A binder for this site on the bacterial transcriptional regulatory protein YycF faced a problem of mixed chemistry. Nonpolar side chains from helices and loops lay between acidic residues on one side and basic ones on the other, and covering such a surface takes water away from charged groups as well as oily ones. Every structure and outcome here was computed, so each gain or loss in binding was a prediction rather than a measurement.

Target sequence: MSSMVPTETYRLLVVEDDRELAGMVADFLESHGFLAQVEHDGLEAVRRIREEPFDAVILDIGLPNLDGIEVCRAVRPNFDGPILILTARGGEIDEVVALEVGADDYMSKPVRPRALLARLKVHLRRVDASLPHSDNDVLRIGELTINPSCREVTLDGQVIGLTTAEFDLLESLARQAGVVVPRAEIYEQLNGIRYDGLDRSIDLRVSRLRRKLGDDPQNPTMIKSVRGVGYILVARP

Starting minibinder, 78 residues: QSLIIAALLDELYFGKGNQGFGYNQAHLPAEVIAQKKQQNKELRELVKKSDVSEKDKKEFNEELDDADFFLDKYEERQ

Backbone model:
């Protein structure tokens, strides 16, 4: 019987070619309970991610020798942990490409330190089988069943594989099923910080969640947009 | 009150022009560091006197603590 207990201290790799900025970011993350190491080169980052036991990677796009999108593409087949991409080059096309190559999140610089911290925590969350605080929290909305205790989702009896971020979004909507949830409220519930008005990541997460639930984006029946306001998970009799 | 404080936090972190900080640059001029430390102090007093909830005060003060962390790092590099 294996008795390996997971550590509570996450190991992070910060990949950023500005050595002083990387050090400041790593120091900040360590002040919040992480073990943070820095890397300055894209090719070395690939080698280290493959060979060392990191729990998550914070990855700048503008790297020497191999840019951050290519680092993500190279390591994703053998690295299952969160990859968060940061870039000065914003834009929806770059965000879509980053997520399609396997990034778990994408943030445009400048980034508030608290926002980075909150995003890391969202992606690093683990189901803890020893925390029974919400045993009565199984949510049923029609044929959709959400169990927060084990972070399992079924639709029509079929298990739906969601990332941590996708699960949290669905749970947030499901707890208010039938009520329009404003985008700012969704953002604050998921990230633990105030909405800055500029972050469009909620829309992309909704799009990915719709796909996994089989909810047609041209004619959605489960998660509906309320233009200028937010999103609603339809409640069913 | 809450929207005004959030806007002032945005100004503290992102500023106007190239005076922002956080995860985007390693260096700030000494006069900018001093200005932002003063802004931080003023925001803490505003939060303290505000009518926002205790949860909101905690969240605002955490943002201000993070700003001080980076401002101290910038100052150490002077």
């Amino acid at each position: 019987m294996s008795s390996m207990v997971p550590t509570e201290t996450y190991r992070l790799l910060v990949v950023e070619d500005d050595r002083e900025l990387a050090g400041m970011v790593a120091d900040f993350l360590e002040s919040h309970g992480f073990l943070a190491q820095v890397e300055h080169d894209g090719l070395e980052a690939v080698r280290r991610i493959r060979e060392e036991p990191f729990d998550a990677v914070i990855l700048d796009i503008g790297l020497p020798n191999l840019d951050g999108i290519e680092v993500c593409r190279a390591v994703r087949p053998n690295f299952d942990g969160p990859i968060l991409i940061l870039t000065a080059r914003g834009g929806e096309i770059d965000e879509v490409v980053a997520l399609e190559v396997g990034a778990d999140d994408y943030m445009s610089k400048p980034v508030r330190p608290r926002a980075l911290l909150a995003r890391l925590k969202v992606h690093l969350r683990r189901v803890d089988a020893s925390l029974p605080h919400s045993d009565n929290d199984v949510l049923r909305i029609g044929e959709l069943t959400i169990n927060p205790s084990c972070r399992e989702v079924t639709l029509d009896g079929q298990v739906i594989g969601l990332t941590t971020a996708e699960f949290d979004l669905l749970e947030s909507l499901a707890r208010q099923a039938g009520v329009v949830v404003p985008r700012a409220e969704i953002y604050e519930q998921l990230n633990g910080i105030r909405y800055d008005g500029l972050d469009r990541s909620i829309d992309l997460r909704v799009s990915r969640l719709r796909r996994k639930l089989g909810d047609d984006p041209q004619n959605p029946t489960m998660i509906k947009s309320v233009r200028g306001v937010g999103y609603i998970l339809v409640a069913r009799p | 009150q809450s929207l005004i404080i959030a806007a002032l936090l945005d100004e503290l972190y992102f500023g106007k022009g190239n005076q922002g900080f956080g995860y985007n640059q390693a260096h700030l001029p000494a006069e900018v560091i001093a200005q932002k430390k003063q802004q931080n102090k003023e925001l803490r007093e505003l939060v303290k006197k505000s009518d926002v909830s205790e949860k909101d005060k905690k969240e605002f003060n955490e943002e201000l603590d993070d700003a001080d962390f980076f401002l101290d790092k910038y100052e150490e590099r002077q």

The binder's third helix laid F69, F70 and Y74 across target M24 and F28, while its E63, D66, K73 and R77 formed salt bridges with target R112, R114, D27 and E20, respectively. Its first helix met target P110, R112 and P113, and its loop residue Y23 shared a backbone hydrogen bond with target V111. Each candidate was built from and compared with the template, the best design up to that point.

## Candidate 1: F21L and F69H

With F21L and F69H, the candidate scored far below the starting template. Binder F69 had rested against target D27 and F28, whereas loop residue F21 only grazed target P110. No reliable complex emerged. A more polar histidine may have covered F28 poorly, but the two changes were not separated.

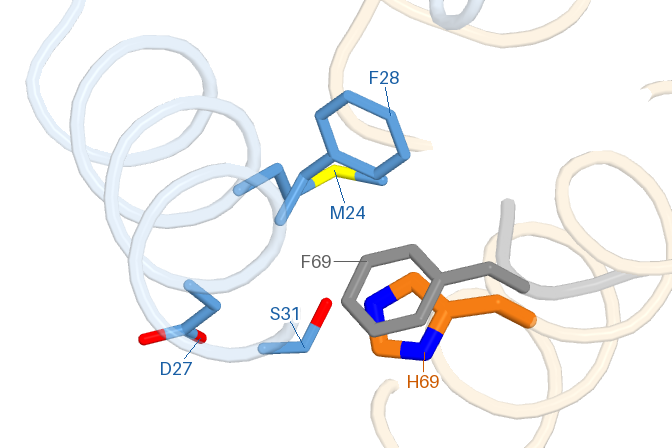
F69H beside target D27 and F28, with the old side chain gray, the new one orange and target residues blue. These views use one predicted model apiece and draw its polar contacts as dashes; a bond that most other predictions lack is treated as absent in the text.

## Candidate 2: E63S and Y74F

Together, E63S and Y74F were predicted to be severely damaging. In the third helix, E63 had paired with target R112 and touched R114, while Y74 lay against target M24. The candidate could not be placed with confidence. Losing the salt bridge was a plausible cause, although the missing tyrosine hydroxyl may also have mattered.

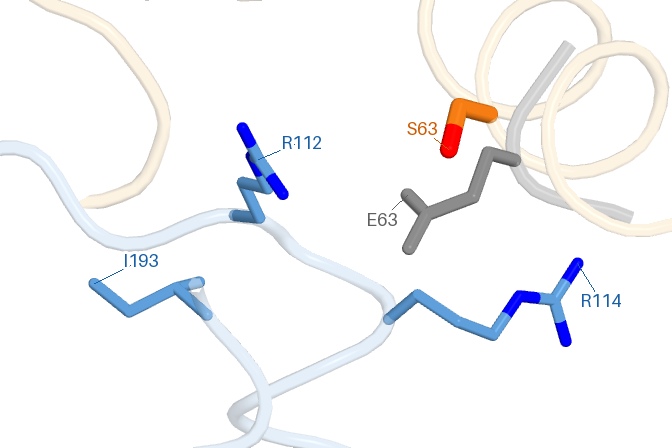
E63S with target R112 and R114.

## Candidate 3: S2W and D66E

S2W with D66E gave a much poorer predicted binder, without a dependable binding geometry. Binder S2 had merely brushed target R194, but D66 sat against target F28 and P113 while pairing with R114. Glutamate kept the charge, so its extra length, the bulky tryptophan or both may have been at fault.

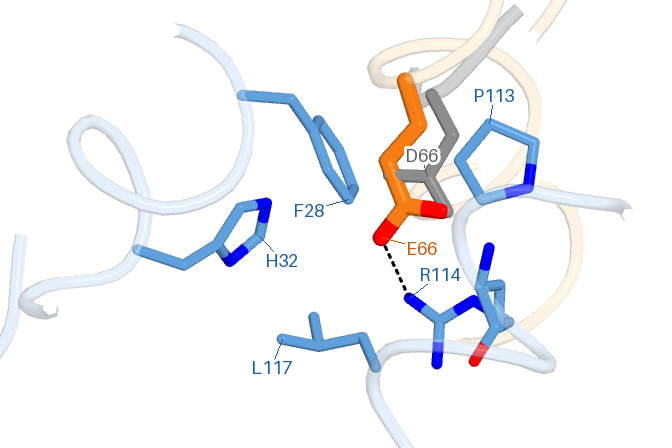
D66E among target F28, P113 and R114.

## Candidate 4: F14L and Y23I

The candidate carrying F14L and Y23I scored above the template and replaced it. In the first helix, L14 kept the contact with target P110 but gave up R112. In the loop, Y23 had reached target L21, V25, L86, K109 and L116; I23 settled against V25, V111, P113 and L116, preserving the backbone hydrogen bond. A compact, branched side chain may have suited this nonpolar patch, though neither change could be credited alone.

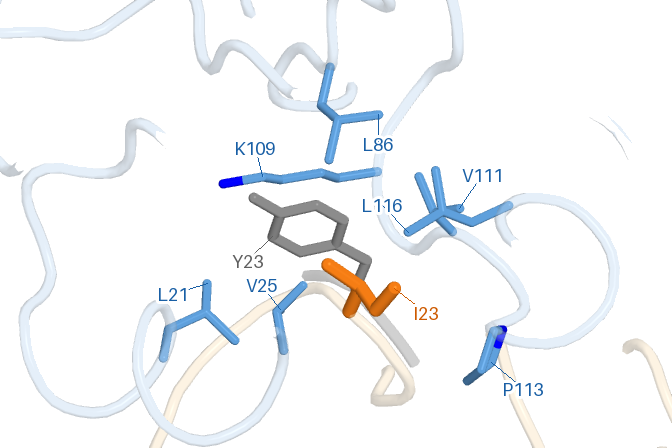
Y23I among target V25, V111, P113 and L116.

## Candidate 5: D66N

D66N was predicted to be deleterious. Asparagine stayed against target F28 and P113 and found a hydrogen bond to H32, but lost both the salt bridge to R114 and the hydrogen bond to its backbone. Binder E62 also left R114. Since the two side chains are nearly equal in size, the result pointed to a need for the charge.

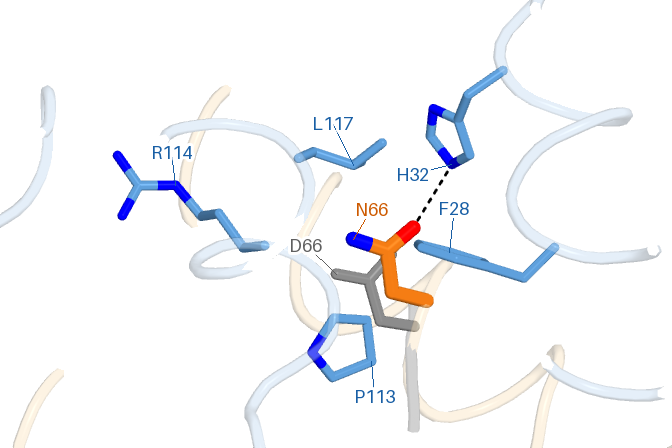
D66N with target F28, H32, P113 and R114.

## Candidate 6: R77N

R77N produced a better predicted binder and was carried forward. Near the end of the third helix, arginine had touched target M24 and formed a salt bridge with E20; asparagine scarcely reached either. Binder L14 also lost its contact with target P110. These losses did not explain the gain, but showed that a modelled salt bridge could be dispensable.

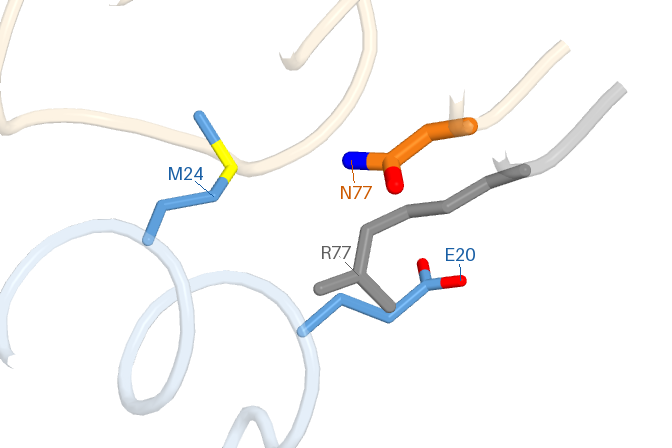
R77N beside target E20 and M24.

## Candidate 7: I23R and D56W

After I23R and D56W, the design was far less likely to bind, by the model. The binder's loop shifted: R23 lay on target P110, F21 took over the backbone hydrogen bond to target V111, and binder N24 and A26 lost their contacts. In the third helix, W56 touched target R194 where aspartate had formed a salt bridge. Arginine probably suited the nonpolar patch poorly, though the lost ion pair could have contributed.

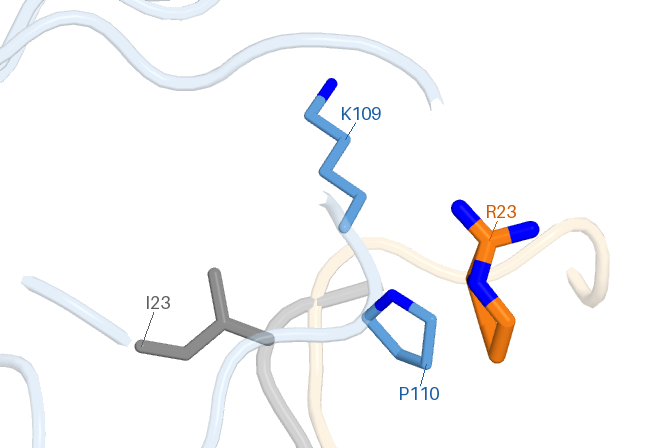
I23R near target K109 and P110, with the old binder laid onto the new pose.

## Candidate 8: E63K and K73L

The pair E63K and K73L scored far below the template, and no trustworthy complex was found. Binder E63 had paired with target R112, and binder K73 with target D27. Lysine at 63 would have faced two arginines, while leucine at 73 could not answer an acid. Either mismatch might have accounted for the result.

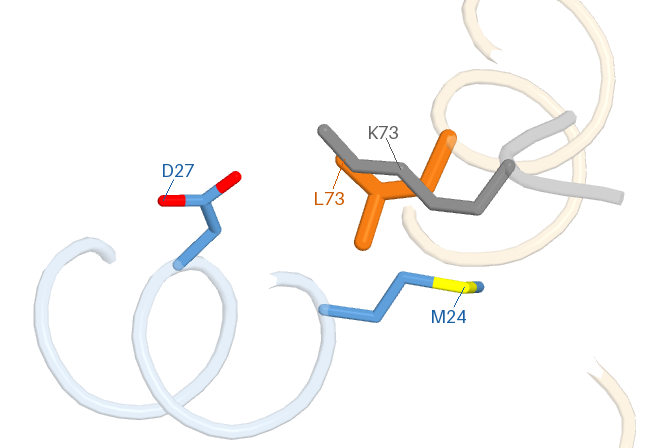
K73L beside target M24 and D27.

## Candidate 9: E59L

E59L was predicted to be neutral, and the template stayed as it was. This third-helix glutamate had only skimmed target R194, and leucine made no lasting contact. Apparently there was little to lose or gain at so peripheral a position.

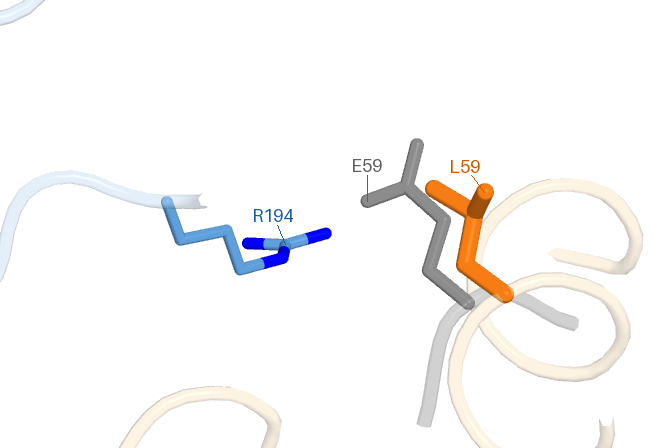
E59L near target R194.

## Candidate 10: A6E and N24Q

Combining A6E with N24Q was predicted to be beneficial, and both entered the template. The longer Q24 kept the loop's contact with target P110 and added K109. In the first helix, where A6 had made no stable contact, E6 met target Y195 despite the like charge of E188 nearby, and binder L9 reached target R194. Either added surface could have helped.

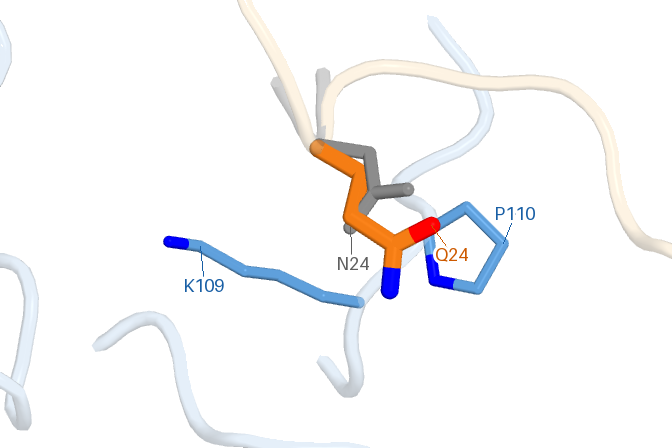
N24Q with target K109 and P110.

## Candidate 11: Y13L

Y13L alone made a far poorer predicted binder. The first-helix tyrosine had covered target R112 and P113, whereas leucine hardly reached R112. Neighbouring contacts rearranged, and new salt bridges from binder E6 and D10 to target R194 and R112 did not compensate. A broad aromatic face probably fitted arginine and proline in a way leucine could not.

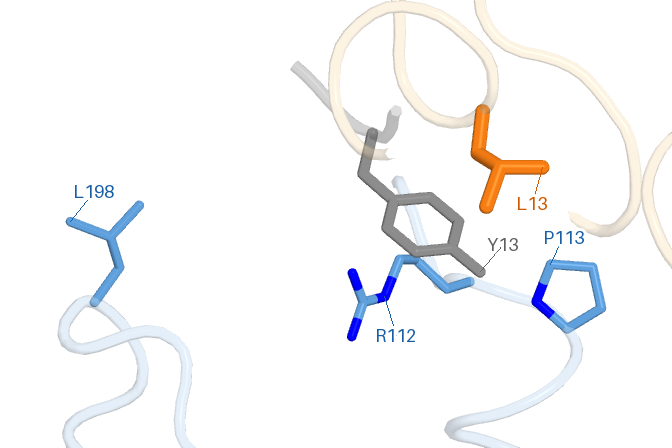
Y13L beside target R112 and P113.

## Candidate 12: S2W and L9W

Introducing S2W and L9W into the first helix was predicted to be strongly deleterious. W2 gained contact with target R194, but W9 lost leucine's contacts with target R194 and D196 and only grazed R112. Binder I23 regained target V25 and L116 without rescuing the design. The large rings may have been hard to accommodate, though the contacts offered no clear cause.

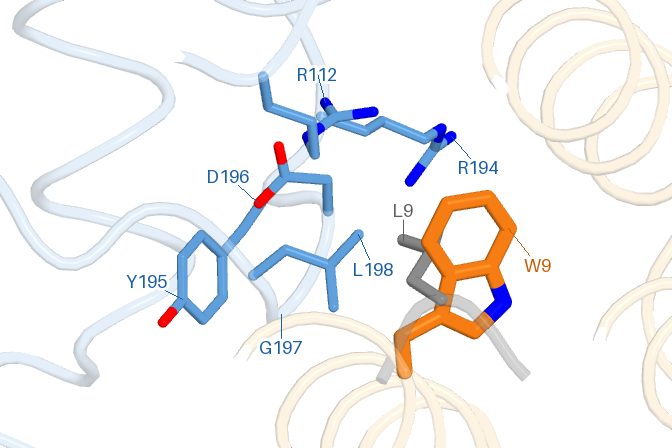
L9W with target R112, R194 and D196.

## Candidate 13: D10S and F70N

With D10S and F70N, binding was much less likely, by the model, and the binder's placement became uncertain. In this template D10 only brushed target D196 and L198, while F70 lay against target M24, F28 and P113. Putting a small polar amide into that hydrophobic cluster seemed the likelier cause, although it was not tested alone.

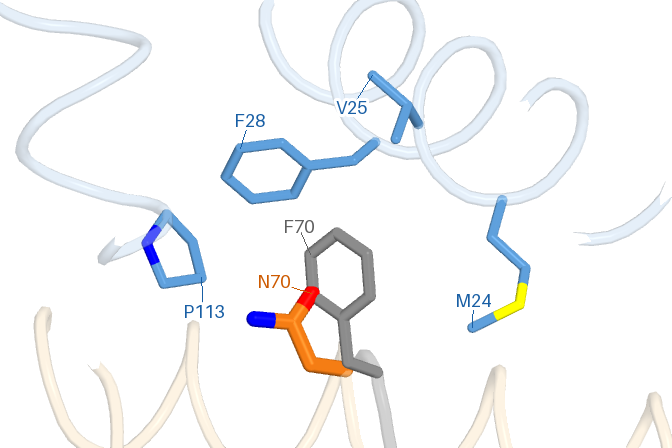
F70N among target M24, F28 and P113, with the variant laid onto the earlier design's pose.

## Candidate 14: E62Q

The E62Q candidate scored below the template. The backbone of E62, in the third helix, had made a hydrogen bond to target R114; Q62 held no persistent contact. The first helix also traded contacts, leaving target Y195 and gaining salt bridges to R112. Removing a negative charge may have weakened the attraction to R114.

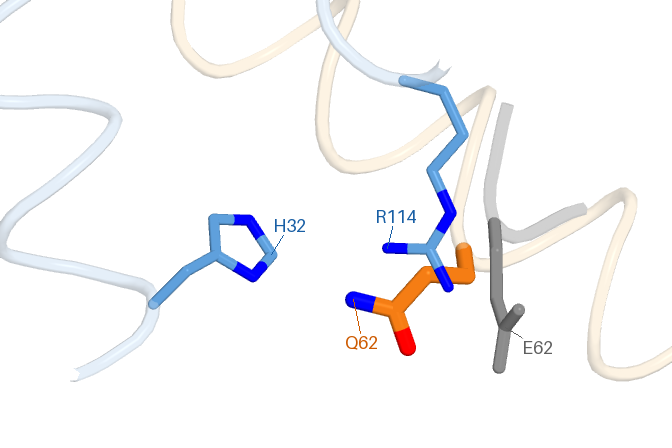
E62Q near target H32 and R114.

## Candidate 15: S2Q and F69R

S2Q and F69R were jointly predicted to be highly damaging, leaving no credible pose. Binder S2 had been marginal, near target R194, while F69 covered target D27 and F28. Arginine might in principle have paired with D27, yet this result echoed the candidate containing F69H. Both suggested a preference for phenylalanine, although each carried a second change.

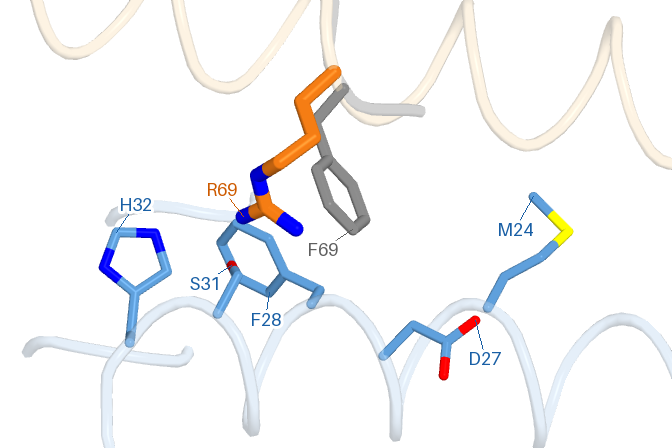
F69R beside target D27, F28 and S31, with the variant laid onto the earlier design's pose.

## Candidate 16: E6Q and F21V

E6Q with F21V was predicted to be advantageous, and this candidate became the template. Q6 lay lightly against target R112, giving up Y195 and ending the like-charge approach to E188. V21 made no regular contact where phenylalanine had grazed target P110. Binder I5 and L9 left target R194, while binder D10, L14 and I23 regained target R112, P110 and V25, respectively. Relief of repulsion or a better-seated loop could have explained the gain.

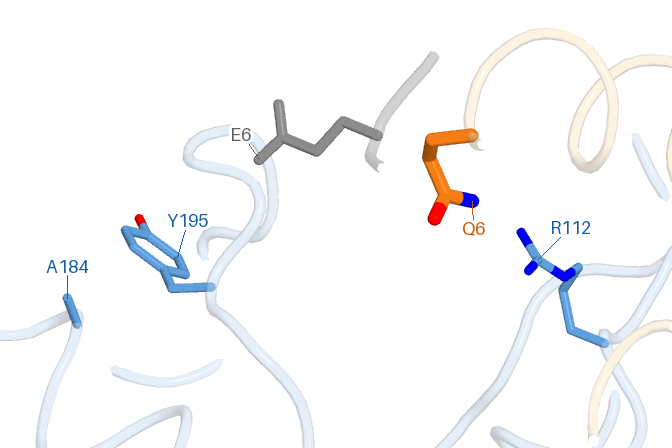
E6Q with target R112, A184 and Y195.

## Candidate 17: E62Q

Applied to the new template, E62Q gave a much poorer predicted binder. Glutamine touched target R114 as glutamate had, but the contacts just regained by binder D10, L14 and I23 disappeared, and I5 and L9 returned to target R194. Losses in two backgrounds suggested that the charge at 62 mattered beyond simple contact.

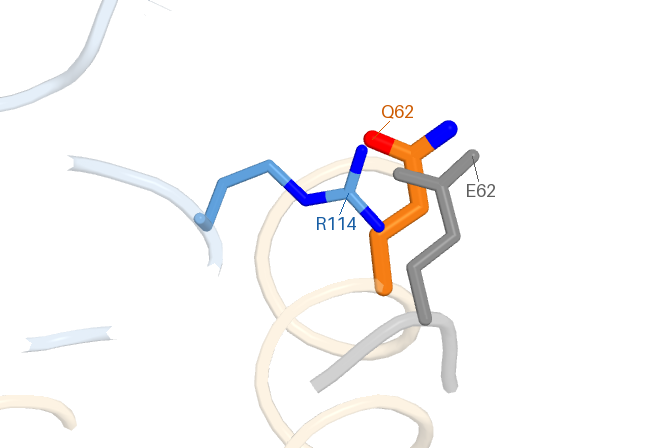
E62Q beside target R114.

## The resulting design

Candidate 16 was the best overall and scored far above the starting design, with a confidently modelled interface. Relative to the start, it carried A6Q, F14L, F21V, Y23I, N24Q and R77N.

Final sequence: QSLIIQALLDELYLGKGNQGVGIQQAHLPAEVIAQKKQQNKELRELVKKSDVSEKDKKEFNEELDDADFFLDKYEENQ

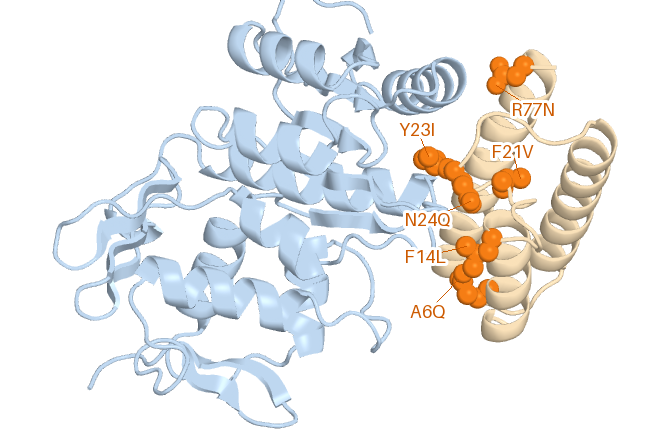
The whole final complex, with the target pale blue, the binder pale orange and side chains that differ from the start as orange spheres.

The predictions favored a binder with aromatic cover for the target's nonpolar surface: F69 and F70 on target F28, Y74 on target M24, and Y13 across target R112 and P113. Of these, only Y13 was tested alone. They also favored acids at binder positions 62, 63 and 66, facing target R112 and R114, with the clearest evidence at 62 and 66. Binder D10 and K73 supplied further salt bridges, to target R112 and D27.

In the binder's loop, the preferred designs had a compact hydrophobic residue at 23, its backbone bonded to target V111, and glutamine at 24 against target P110. Smaller side chains at 14, 21 and 77 and a neutral one at 6 accompanied predicted gains. The changes to avoid were neutralizing the acids at 62 or 66 and trading the ring at 13 for leucine. With less certainty, because they came in pairs, the predictions also argued against removing the charge at 63 or 73, lengthening the acid at 66, placing polar or charged residues at 23, 69 or 70, and adding tryptophans early in the first helix.